Substitutions in a nanobody designed against a PemK/MazF family toxin

The target was a bacterial PemK/MazF family toxin from a type II toxin-antitoxin system.

Target sequence: MNRGEVWWAQLPGLKGRRPVLLLTRTAVIGYRTSVTVAPLTRTIREIRSHVRLGANDGVPKESAVNLDDLQTIAKKRLVRHVTTLSRSRMQQVDEAIRFALALPPFQKDAP

Starting nanobody sequence: EVQLVESGGGVVQPGGSLRLSCAASGFAISDDDMYWYRQAAGIERELIASIDILGEIAYVKSVKGRFTISRDNSENTMYLQMNSLRAEDTGLYYCAKEEFNNFDYDPRNPKSMDYWGQGTLVTVSS

The two are predicted to dock like this:
């Protein structure tokens, strides 16, 4: 279980299942009972806080990762692996998170 | 092949009890979410209870406290214990499941379900 994996999450109550993108840094996932995720949605919108995914990413239907809706869920709720996003997709996800949370852009400059 | 077969329906007086069974084949009931629906004459099927892959149980308000869902993984069978039955509980009772590939399914929408049993009739009358 690693950051960048898409899993089916079993939601409590009558809310059913939803694919989510695992965002917790890989080094700590094994030690925690909860993880941070972003849901996938079939509502496709052209906004900077979403990352669009398709068949080439290993998802069964065209969808978007919604980084405006970061959630903490119990790790046991990740019940079935779907796919692992590429490094390129995860760079897009990181940029979408920075936008959604109003974080400064990534800067490579060093003295 | 996935198959679901309900049984245990019958005629009962108000305040009485029935236990319904849903025998599953072609999959292990512990590996999936399972649902009970009911349908009164001339009305759409309604979700009443669920037990999920994690063993967590949920009920709609109209049956909560009166109905109990359970499963026996060794018999590959789900149950619905119905107590304190009322006239409005009369109807055809179904078990159902969906394919695990359903992205935006809604368990309150019967069209989200991919597999159904044939149903078992429950009649609550004096």
């Amino acid at each position: 279980m690693n950051r960048g994996e898409v899993w089916w999450a079993q939601l409590p109550g009558l809310k059913g299942r939803r694919p989510v993108l695992l965002l917790t840094r890989t080094a700590v996932i094994g030690y925690r009972t909860s993880v941070t995720v972003a849901p996938l949605t079939r509502t496709i919108r052209e906004i900077r806080s979403h990352v669009r995914l398709g068949a080439n990413d290993g998802v069964p239907k065209e969808s978007a990762v919604n980084l405006d809706d970061l959630q903490t869920i119990a790790k046991k709720r990740l019940v079935r692996h779907v796919t692992t996003l590429s490094r390129s997709r995860m760079q897009q996800v990181d940029e979408a998170i920075r936008f959604a949370l109003a974080l400064p852009p990534f800067q490579k400059d060093a003295p | 092949e996935v198959q679901l077969v309900e049984s245990g329906g019958g005629v009962v007086q108000p305040g009485g009890s029935l236990r319904l069974s849903c025998a599953a084949s072609g999959f292990a009931i512990s590996d999936d979410d399972m649902y009970w629906y009911r349908q009164a004459a001339g009305i759409e099927r309604e979700l009443i209870a669920s037990i999920d892959i994690l063993g967590e149980i949920a009920y709609v308000k109209s049956v909560k406290g009166r109905f109990t869902i359970s499963r026996d993984n060794s018999e590959n069978t789900m149950y619905l214990q119905m107590n304190s039955l009322r006239a409005e509980d009369t109807g055809l009772y179904y078990c159902a499941k969906e394919e695990f590939n359903n992205f935006d399914y809604d368990p309150r929408n019967p069209k989200s379900m991919d597999y159904w049993g044939q149903g078992t009739l429950v009649t609550v009358s004096s």

Every structure and binding outcome described here came from computation rather than experiment.

Trial 1. The p.Ile53Thr variant, altered in CDR2 (numbering is sequential along each chain), was predicted to bind the target less avidly than the starting design. The binder's Ile53 had rested against target Gln10 and Val79, whereas the threonine variant could not be placed reliably. A smaller, more polar side chain may have been a poorer partner for that valine. The starting design remained the current lead.

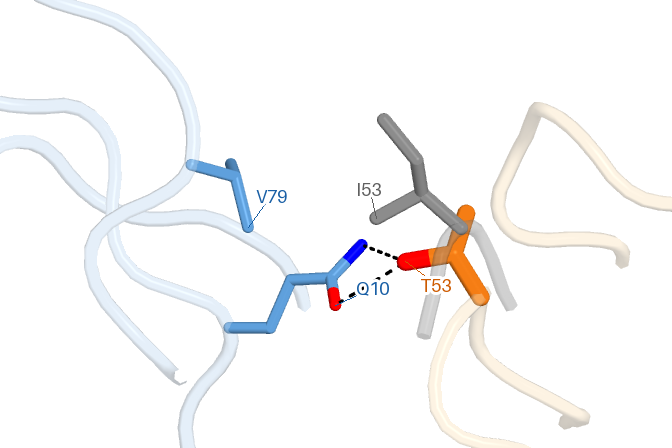
The p.Ile53Thr substitution beside target Gln10 and Val79, with the old side chain gray, the new one orange and target residues blue. In every panel, a dashed line is a polar contact in that particular model; only those that persist from model to model count as bonds in the text.

Trial 2. For p.Ile53Phe, at the same position, the prediction was a large impairment. No dependable model of the complex emerged. Since phenylalanine is also hydrophobic, the result suggested that shape and size mattered beside target Gln10 and Val79. Isoleucine was kept.

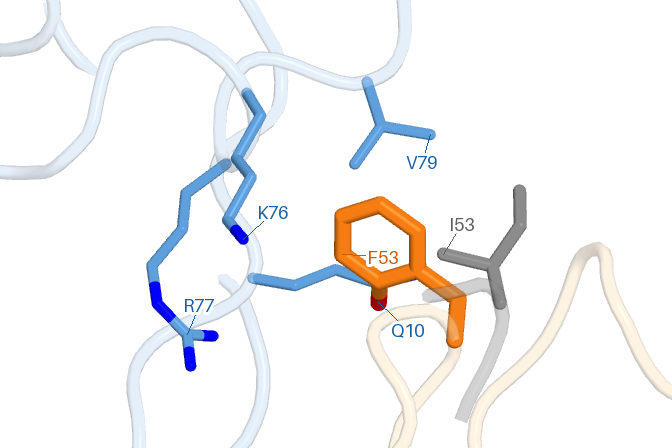
The p.Ile53Phe substitution with target Gln10, Lys76, Arg77 and Val79.

Trial 3. Applied to CDR3, p.Phe103Ile yielded a looser predicted binder. The binder's Phe103 had lain against target Trp8, Pro19, Arg42 and Ser63, but the variant's placement was uncertain. Aromatic rings pack well against tryptophan and proline, and a shorter, branched side chain probably covered this patch less well. The current lead stood.

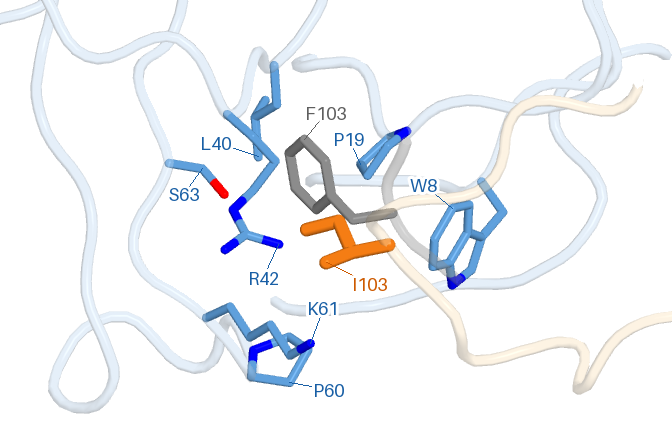
The p.Phe103Ile substitution with target residues including Trp8, Pro19, Arg42 and Ser63.

Trial 4. The p.Phe100Asp variant, also in CDR3, was expected to bind far less avidly than the current lead. The original ring had contacted target Trp8, Arg17, Val79 and Arg80, and the variant gave no trustworthy binding arrangement. Although aspartate complements arginine in charge, it presumably could not replace so broad a packing surface. The substitution was dropped.

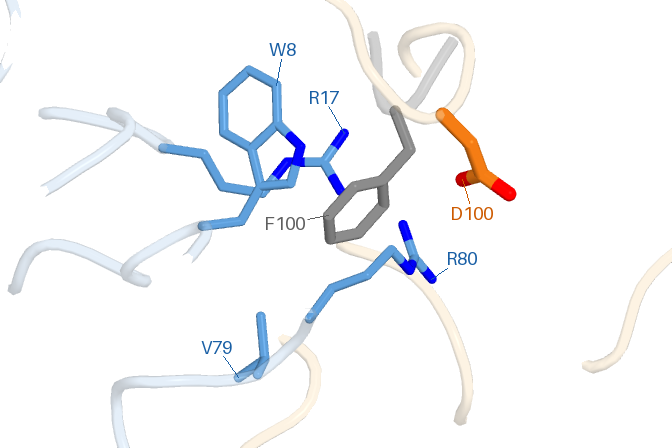
The p.Phe100Asp substitution with target Trp8, Arg17, Val79 and Arg80.

Trial 5. For p.Asp52Asn in CDR2, the computed outcome was a probable improvement. Both side chains packed against target Gln10, while elsewhere a backbone hydrogen bond appeared between binder Phe100 and target Arg17. Asparagine keeps roughly the shape of aspartate without its charge, so it may have been easier to shield from water beside a neutral glutamine. This variant became the current lead.

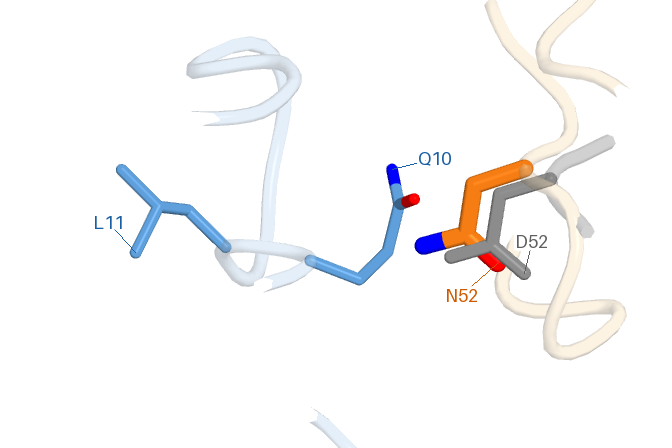
The p.Asp52Asn substitution with target Gln10 and Leu11.

Trial 6. Introduced into CDR3, p.Glu98Gly yielded a tighter predicted binder. The salt bridge from binder Glu98 to target Arg17 gave way to backbone hydrogen bonds linking binder Gly98 and Glu99 to that arginine. The backbone bond of binder Phe100 moved from target Arg17 to Trp8, and binder Phe103 reached target Val82. Meanwhile, binder Asn101 lost its hydrogen bond to target Trp8, and binder Arg108 left target Leu14. Glycine's small size and flexibility may have let the loop settle better around the target's Arg17. The current lead now carried p.Asp52Asn + p.Glu98Gly.

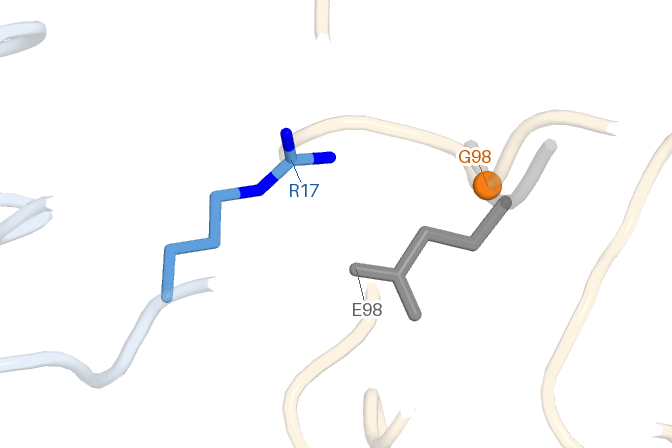
The p.Glu98Gly substitution with target Arg17.

Trial 7. The p.Phe103His variant was predicted to bind less avidly than the current lead, in which binder Phe103 touched target Trp8, Pro19, Val59, Pro60 and Val82. Histidine kept the proline contacts, met target Arg42 and hydrogen-bonded to target Ser63, but lost the tryptophan and valines. Binder Gly98 also lost its bond to target Arg17, and the backbone bond of binder Phe100 returned from target Trp8 to Arg17. A new polar contact apparently did not repay the lost hydrophobic packing. Phenylalanine stayed.

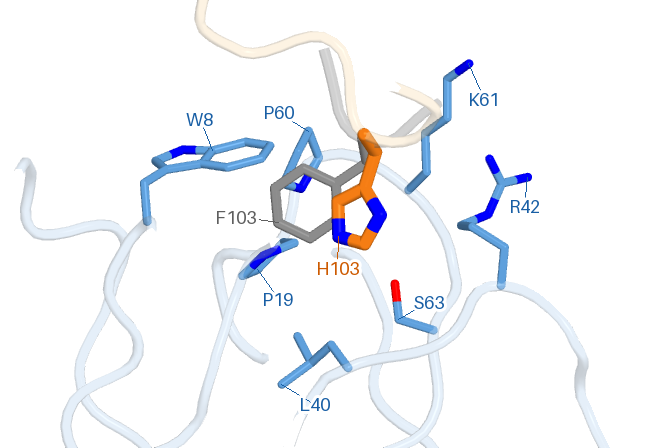
The p.Phe103His substitution with target residues including Trp8, Pro19, Arg42, Pro60 and Ser63.

Trial 8. When p.Phe100Asp was repeated on the current lead, the prediction was a large impairment. Aspartate retained the backbone hydrogen bond to target Trp8, but replaced the ring's packing against target Trp8, Arg17 and Arg80 with salt bridges to the arginines. Binder Asp31 gained a backbone bond to target Arg80. However, target Arg17 lost its salt bridge with binder Asp33 and its bond with binder Gly98, and binder Tyr105 left target Gly16. As in trial 4, charge pairing seemed a poor exchange for the ring, and the substitution was discarded.

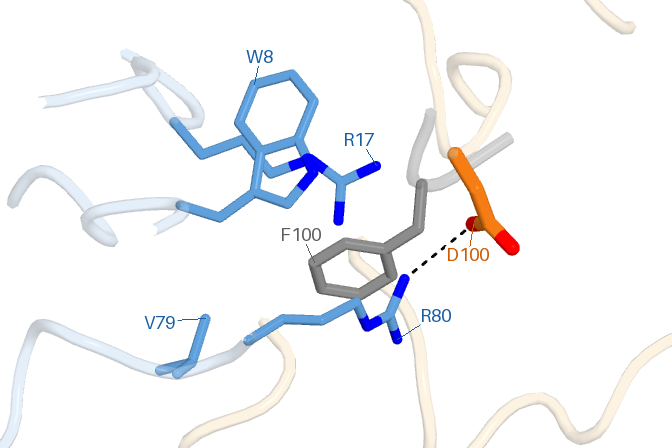
The p.Phe100Asp substitution beside target Trp8, Arg17, Val79 and Arg80.

Trial 9. Applied to CDR1, p.Tyr35Val gave a binder modelled as looser. Tyrosine had only grazed target Gly16, and valine made no lasting target contact. In CDR3, binder Gly98 lost its bond to target Arg17, and the backbone bond of binder Phe100 shifted from target Trp8 to Arg17. Binder Asn101 and Arg108 regained target Trp8 and Leu14, respectively. The tyrosine, which was retained, may therefore have acted indirectly by supporting that loop.

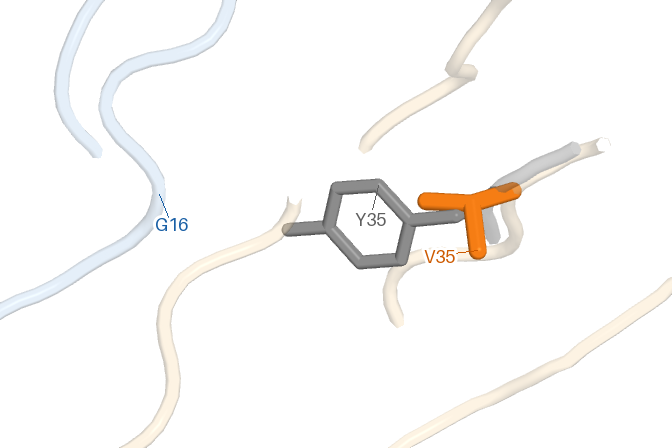
The p.Tyr35Val substitution with target Gly16.

Trial 10. The p.Gly98Ile variant was expected to bind less avidly than the current lead. Isoleucine found no stable partner on the target, and the backbone bonds from binder positions 98 and 99 to target Arg17 disappeared. Binder Phe100 bonded to that arginine instead of target Trp8, which paired with binder Asn101 again. Together with trial 6, this suggested that a sizeable side chain here hindered the backbone's approach. Glycine was carried forward.

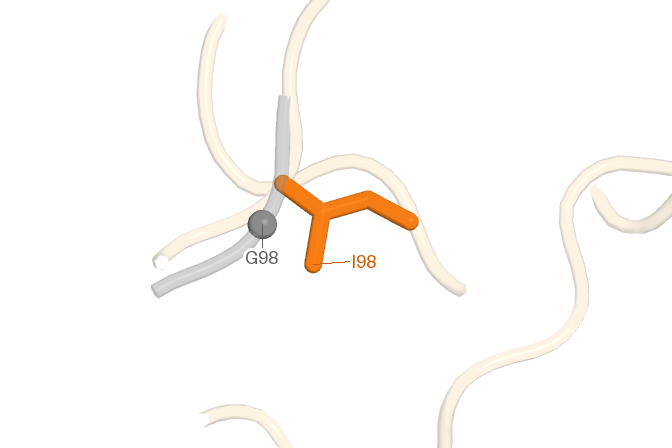
The p.Gly98Ile substitution, with no target residue near enough to be drawn.

Trial 11. For p.Tyr105Glu in CDR3, the computed outcome was a probable impairment. Tyrosine had lain against target Gly16 and Arg17. Glutamate instead formed a salt bridge with target Arg17 and a backbone hydrogen bond with target Arg18, while binder Gly98 lost its bond to target Arg17. As at binder position 100, this basic surface appeared better served by a ring than by another acid. The current lead was unchanged.

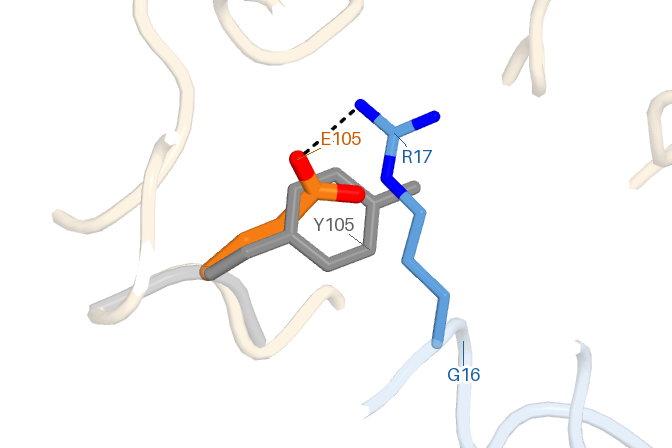
The p.Tyr105Glu substitution with target Gly16 and Arg17.

Trial 12. Applied to this binder, p.Phe103Trp yielded predicted binding about equivalent to that of the current lead. Tryptophan preserved the phenylalanine's contacts, added target Leu40 and Lys61, and hydrogen-bonded to target Ser63. Elsewhere, binder Phe100 replaced Gly98 in bonding to target Arg17, and binder Asn101 replaced Phe100 in bonding to target Trp8. The patch seemed to accept a larger hydrophobic ring, but the added contacts brought no clear benefit, and the substitution was not adopted.

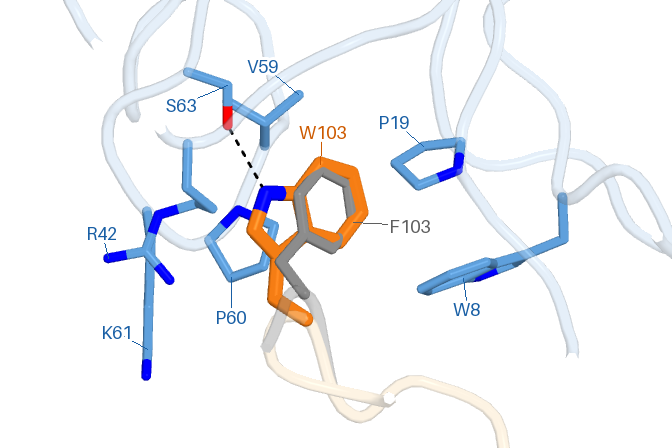
The p.Phe103Trp substitution with target residues including Trp8, Pro19, Val59, Pro60, Lys61 and Ser63.

Trial 13. The p.Glu99Asp variant, in CDR3, was predicted to bind about as well as the current lead. Either residue made a backbone hydrogen bond to target Arg17. Shortening the acidic side chain probably mattered little because the contact ran through the main chain. Glutamate remained.

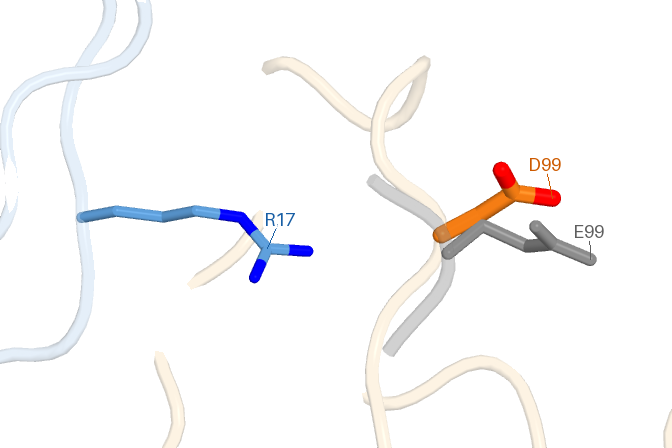
The p.Glu99Asp substitution with target Arg17.

Trial 14. For p.Asn52Leu in CDR2, the modelled effect was a large impairment. Leucine still touched target Gln10, and binder Leu54 even gained a backbone hydrogen bond to that residue and contact with target Lys76. These contacts did not explain the result. Since asparagine outperformed both aspartate and leucine, the position may have preferred a polar but uncharged group. Asparagine was kept.

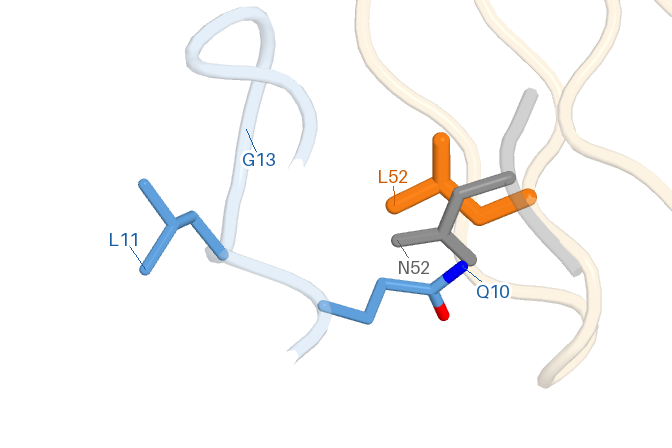
The p.Asn52Leu substitution with target Gln10, Leu11 and Gly13.

Trial 15. Introduced into CDR3, p.Tyr105Trp yielded a looser predicted binder. Tryptophan stayed against target Arg17, left Gly16, and spread onto target Trp8, Arg18, Pro19 and Arg42. The wider footprint offered no obvious reason for the decline. Both replacements for binder Tyr105 had given up target Gly16, hinting that tyrosine's particular fit there mattered. The current lead stood.

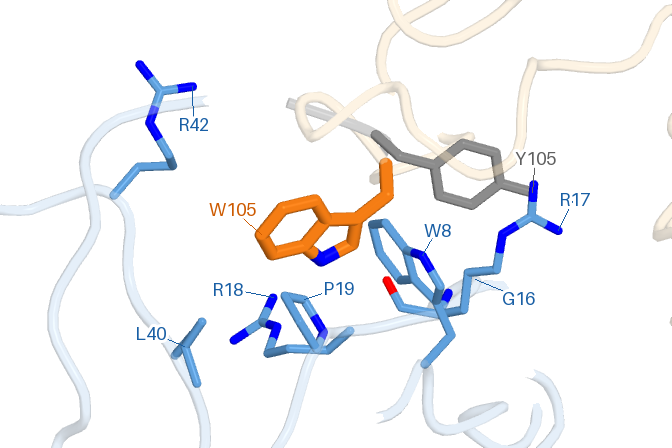
The p.Tyr105Trp substitution with target residues including Trp8, Gly16, Arg17, Arg18, Pro19 and Arg42.

Trial 16. The p.Ser50Thr variant, in CDR2, was expected to bind about as well as the current lead. Serine had only brushed target Gly13 and Leu14, whereas threonine packed against the leucine. Its extra methyl group apparently fitted but added little, and the substitution was not carried forward.

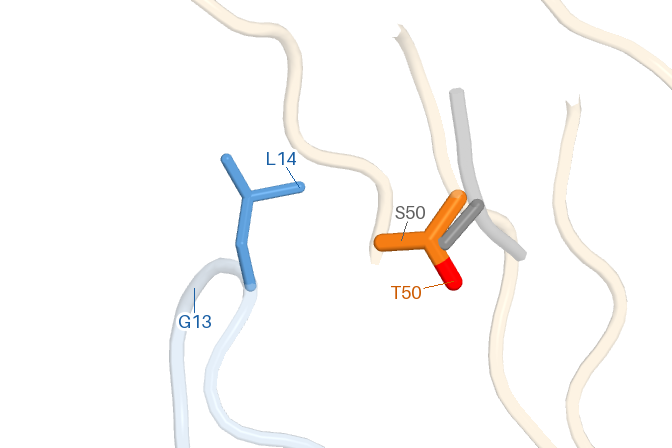
The p.Ser50Thr substitution with target Gly13 and Leu14.

Trial 17. When p.Ile53Phe was repeated on the current lead, the computed outcome was a probable impairment. Both residues contacted target Val79, so the contacts alone did not account for it. The penalty was milder than in trial 2, but again suggested that a branched aliphatic side chain fitted better than a ring. Isoleucine stayed.

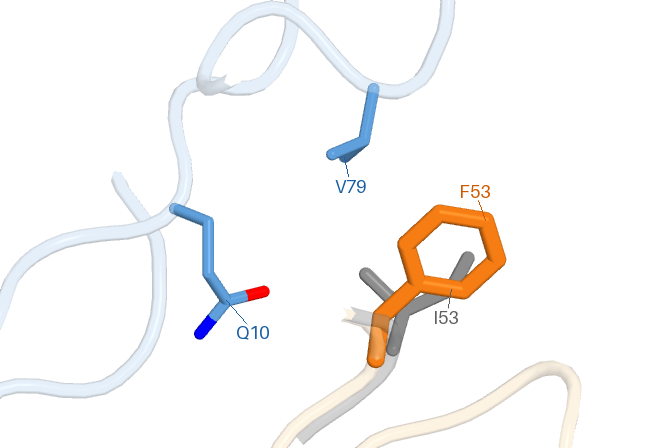
The p.Ile53Phe substitution with target Gln10 and Val79.

The best design overall was p.Asp52Asn + p.Glu98Gly. It was predicted to bind far better than the starting nanobody, and its interface was modelled with confidence.

Final sequence: EVQLVESGGGVVQPGGSLRLSCAASGFAISDDDMYWYRQAAGIERELIASINILGEIAYVKSVKGRFTISRDNSENTMYLQMNSLRAEDTGLYYCAKGEFNNFDYDPRNPKSMDYWGQGTLVTVSS

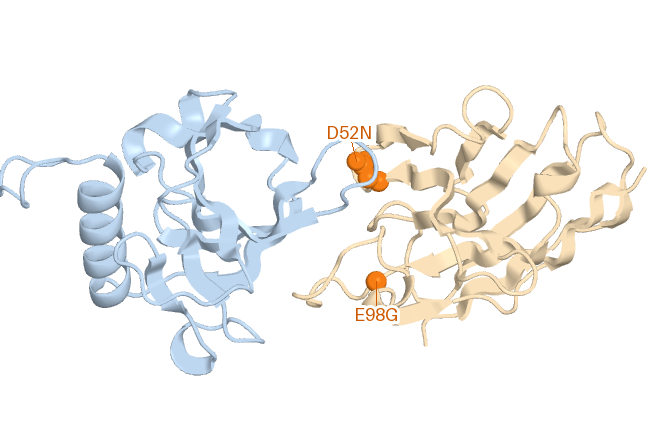
The whole final complex, with the target pale blue, the binder pale orange and the side chains that differ from the start as orange spheres.

Overall, the predictions favored a binder organized around target Arg17, with salt bridges from binder Asp32 and Asp33 and backbone hydrogen bonds from binder Gly98 and Glu99. Glycine was preferred at position 98, while either acid served at 99. Aromatic residues carried much of the CDR3 packing: binder Phe100 against target Trp8, Arg17 and Arg80, phenylalanine or tryptophan at binder position 103 on the hydrophobic patch around target Pro19, and binder Tyr105 over target Gly16 and Arg17.

Outside CDR3, they favored a neutral, polar asparagine at binder position 52 beside target Gln10, isoleucine at 53 against target Val79, and tyrosine over valine at 35. The final model also paired binder Glu56 with target Arg77 and binder Asp104 with target Arg42 and Lys61, with further packing from binder Leu47, Leu54, Ala58 and Pro107, although none of these was varied.

In the binder, the predictions disfavored acids in place of the rings at 100 and 105, tryptophan at 105, isoleucine or histidine at 103, glutamate or isoleucine at 98, aspartate or leucine at 52, and threonine or phenylalanine at 53. They favored well-fitted rings and a close backbone approach to target Arg17 over added charge or bulk.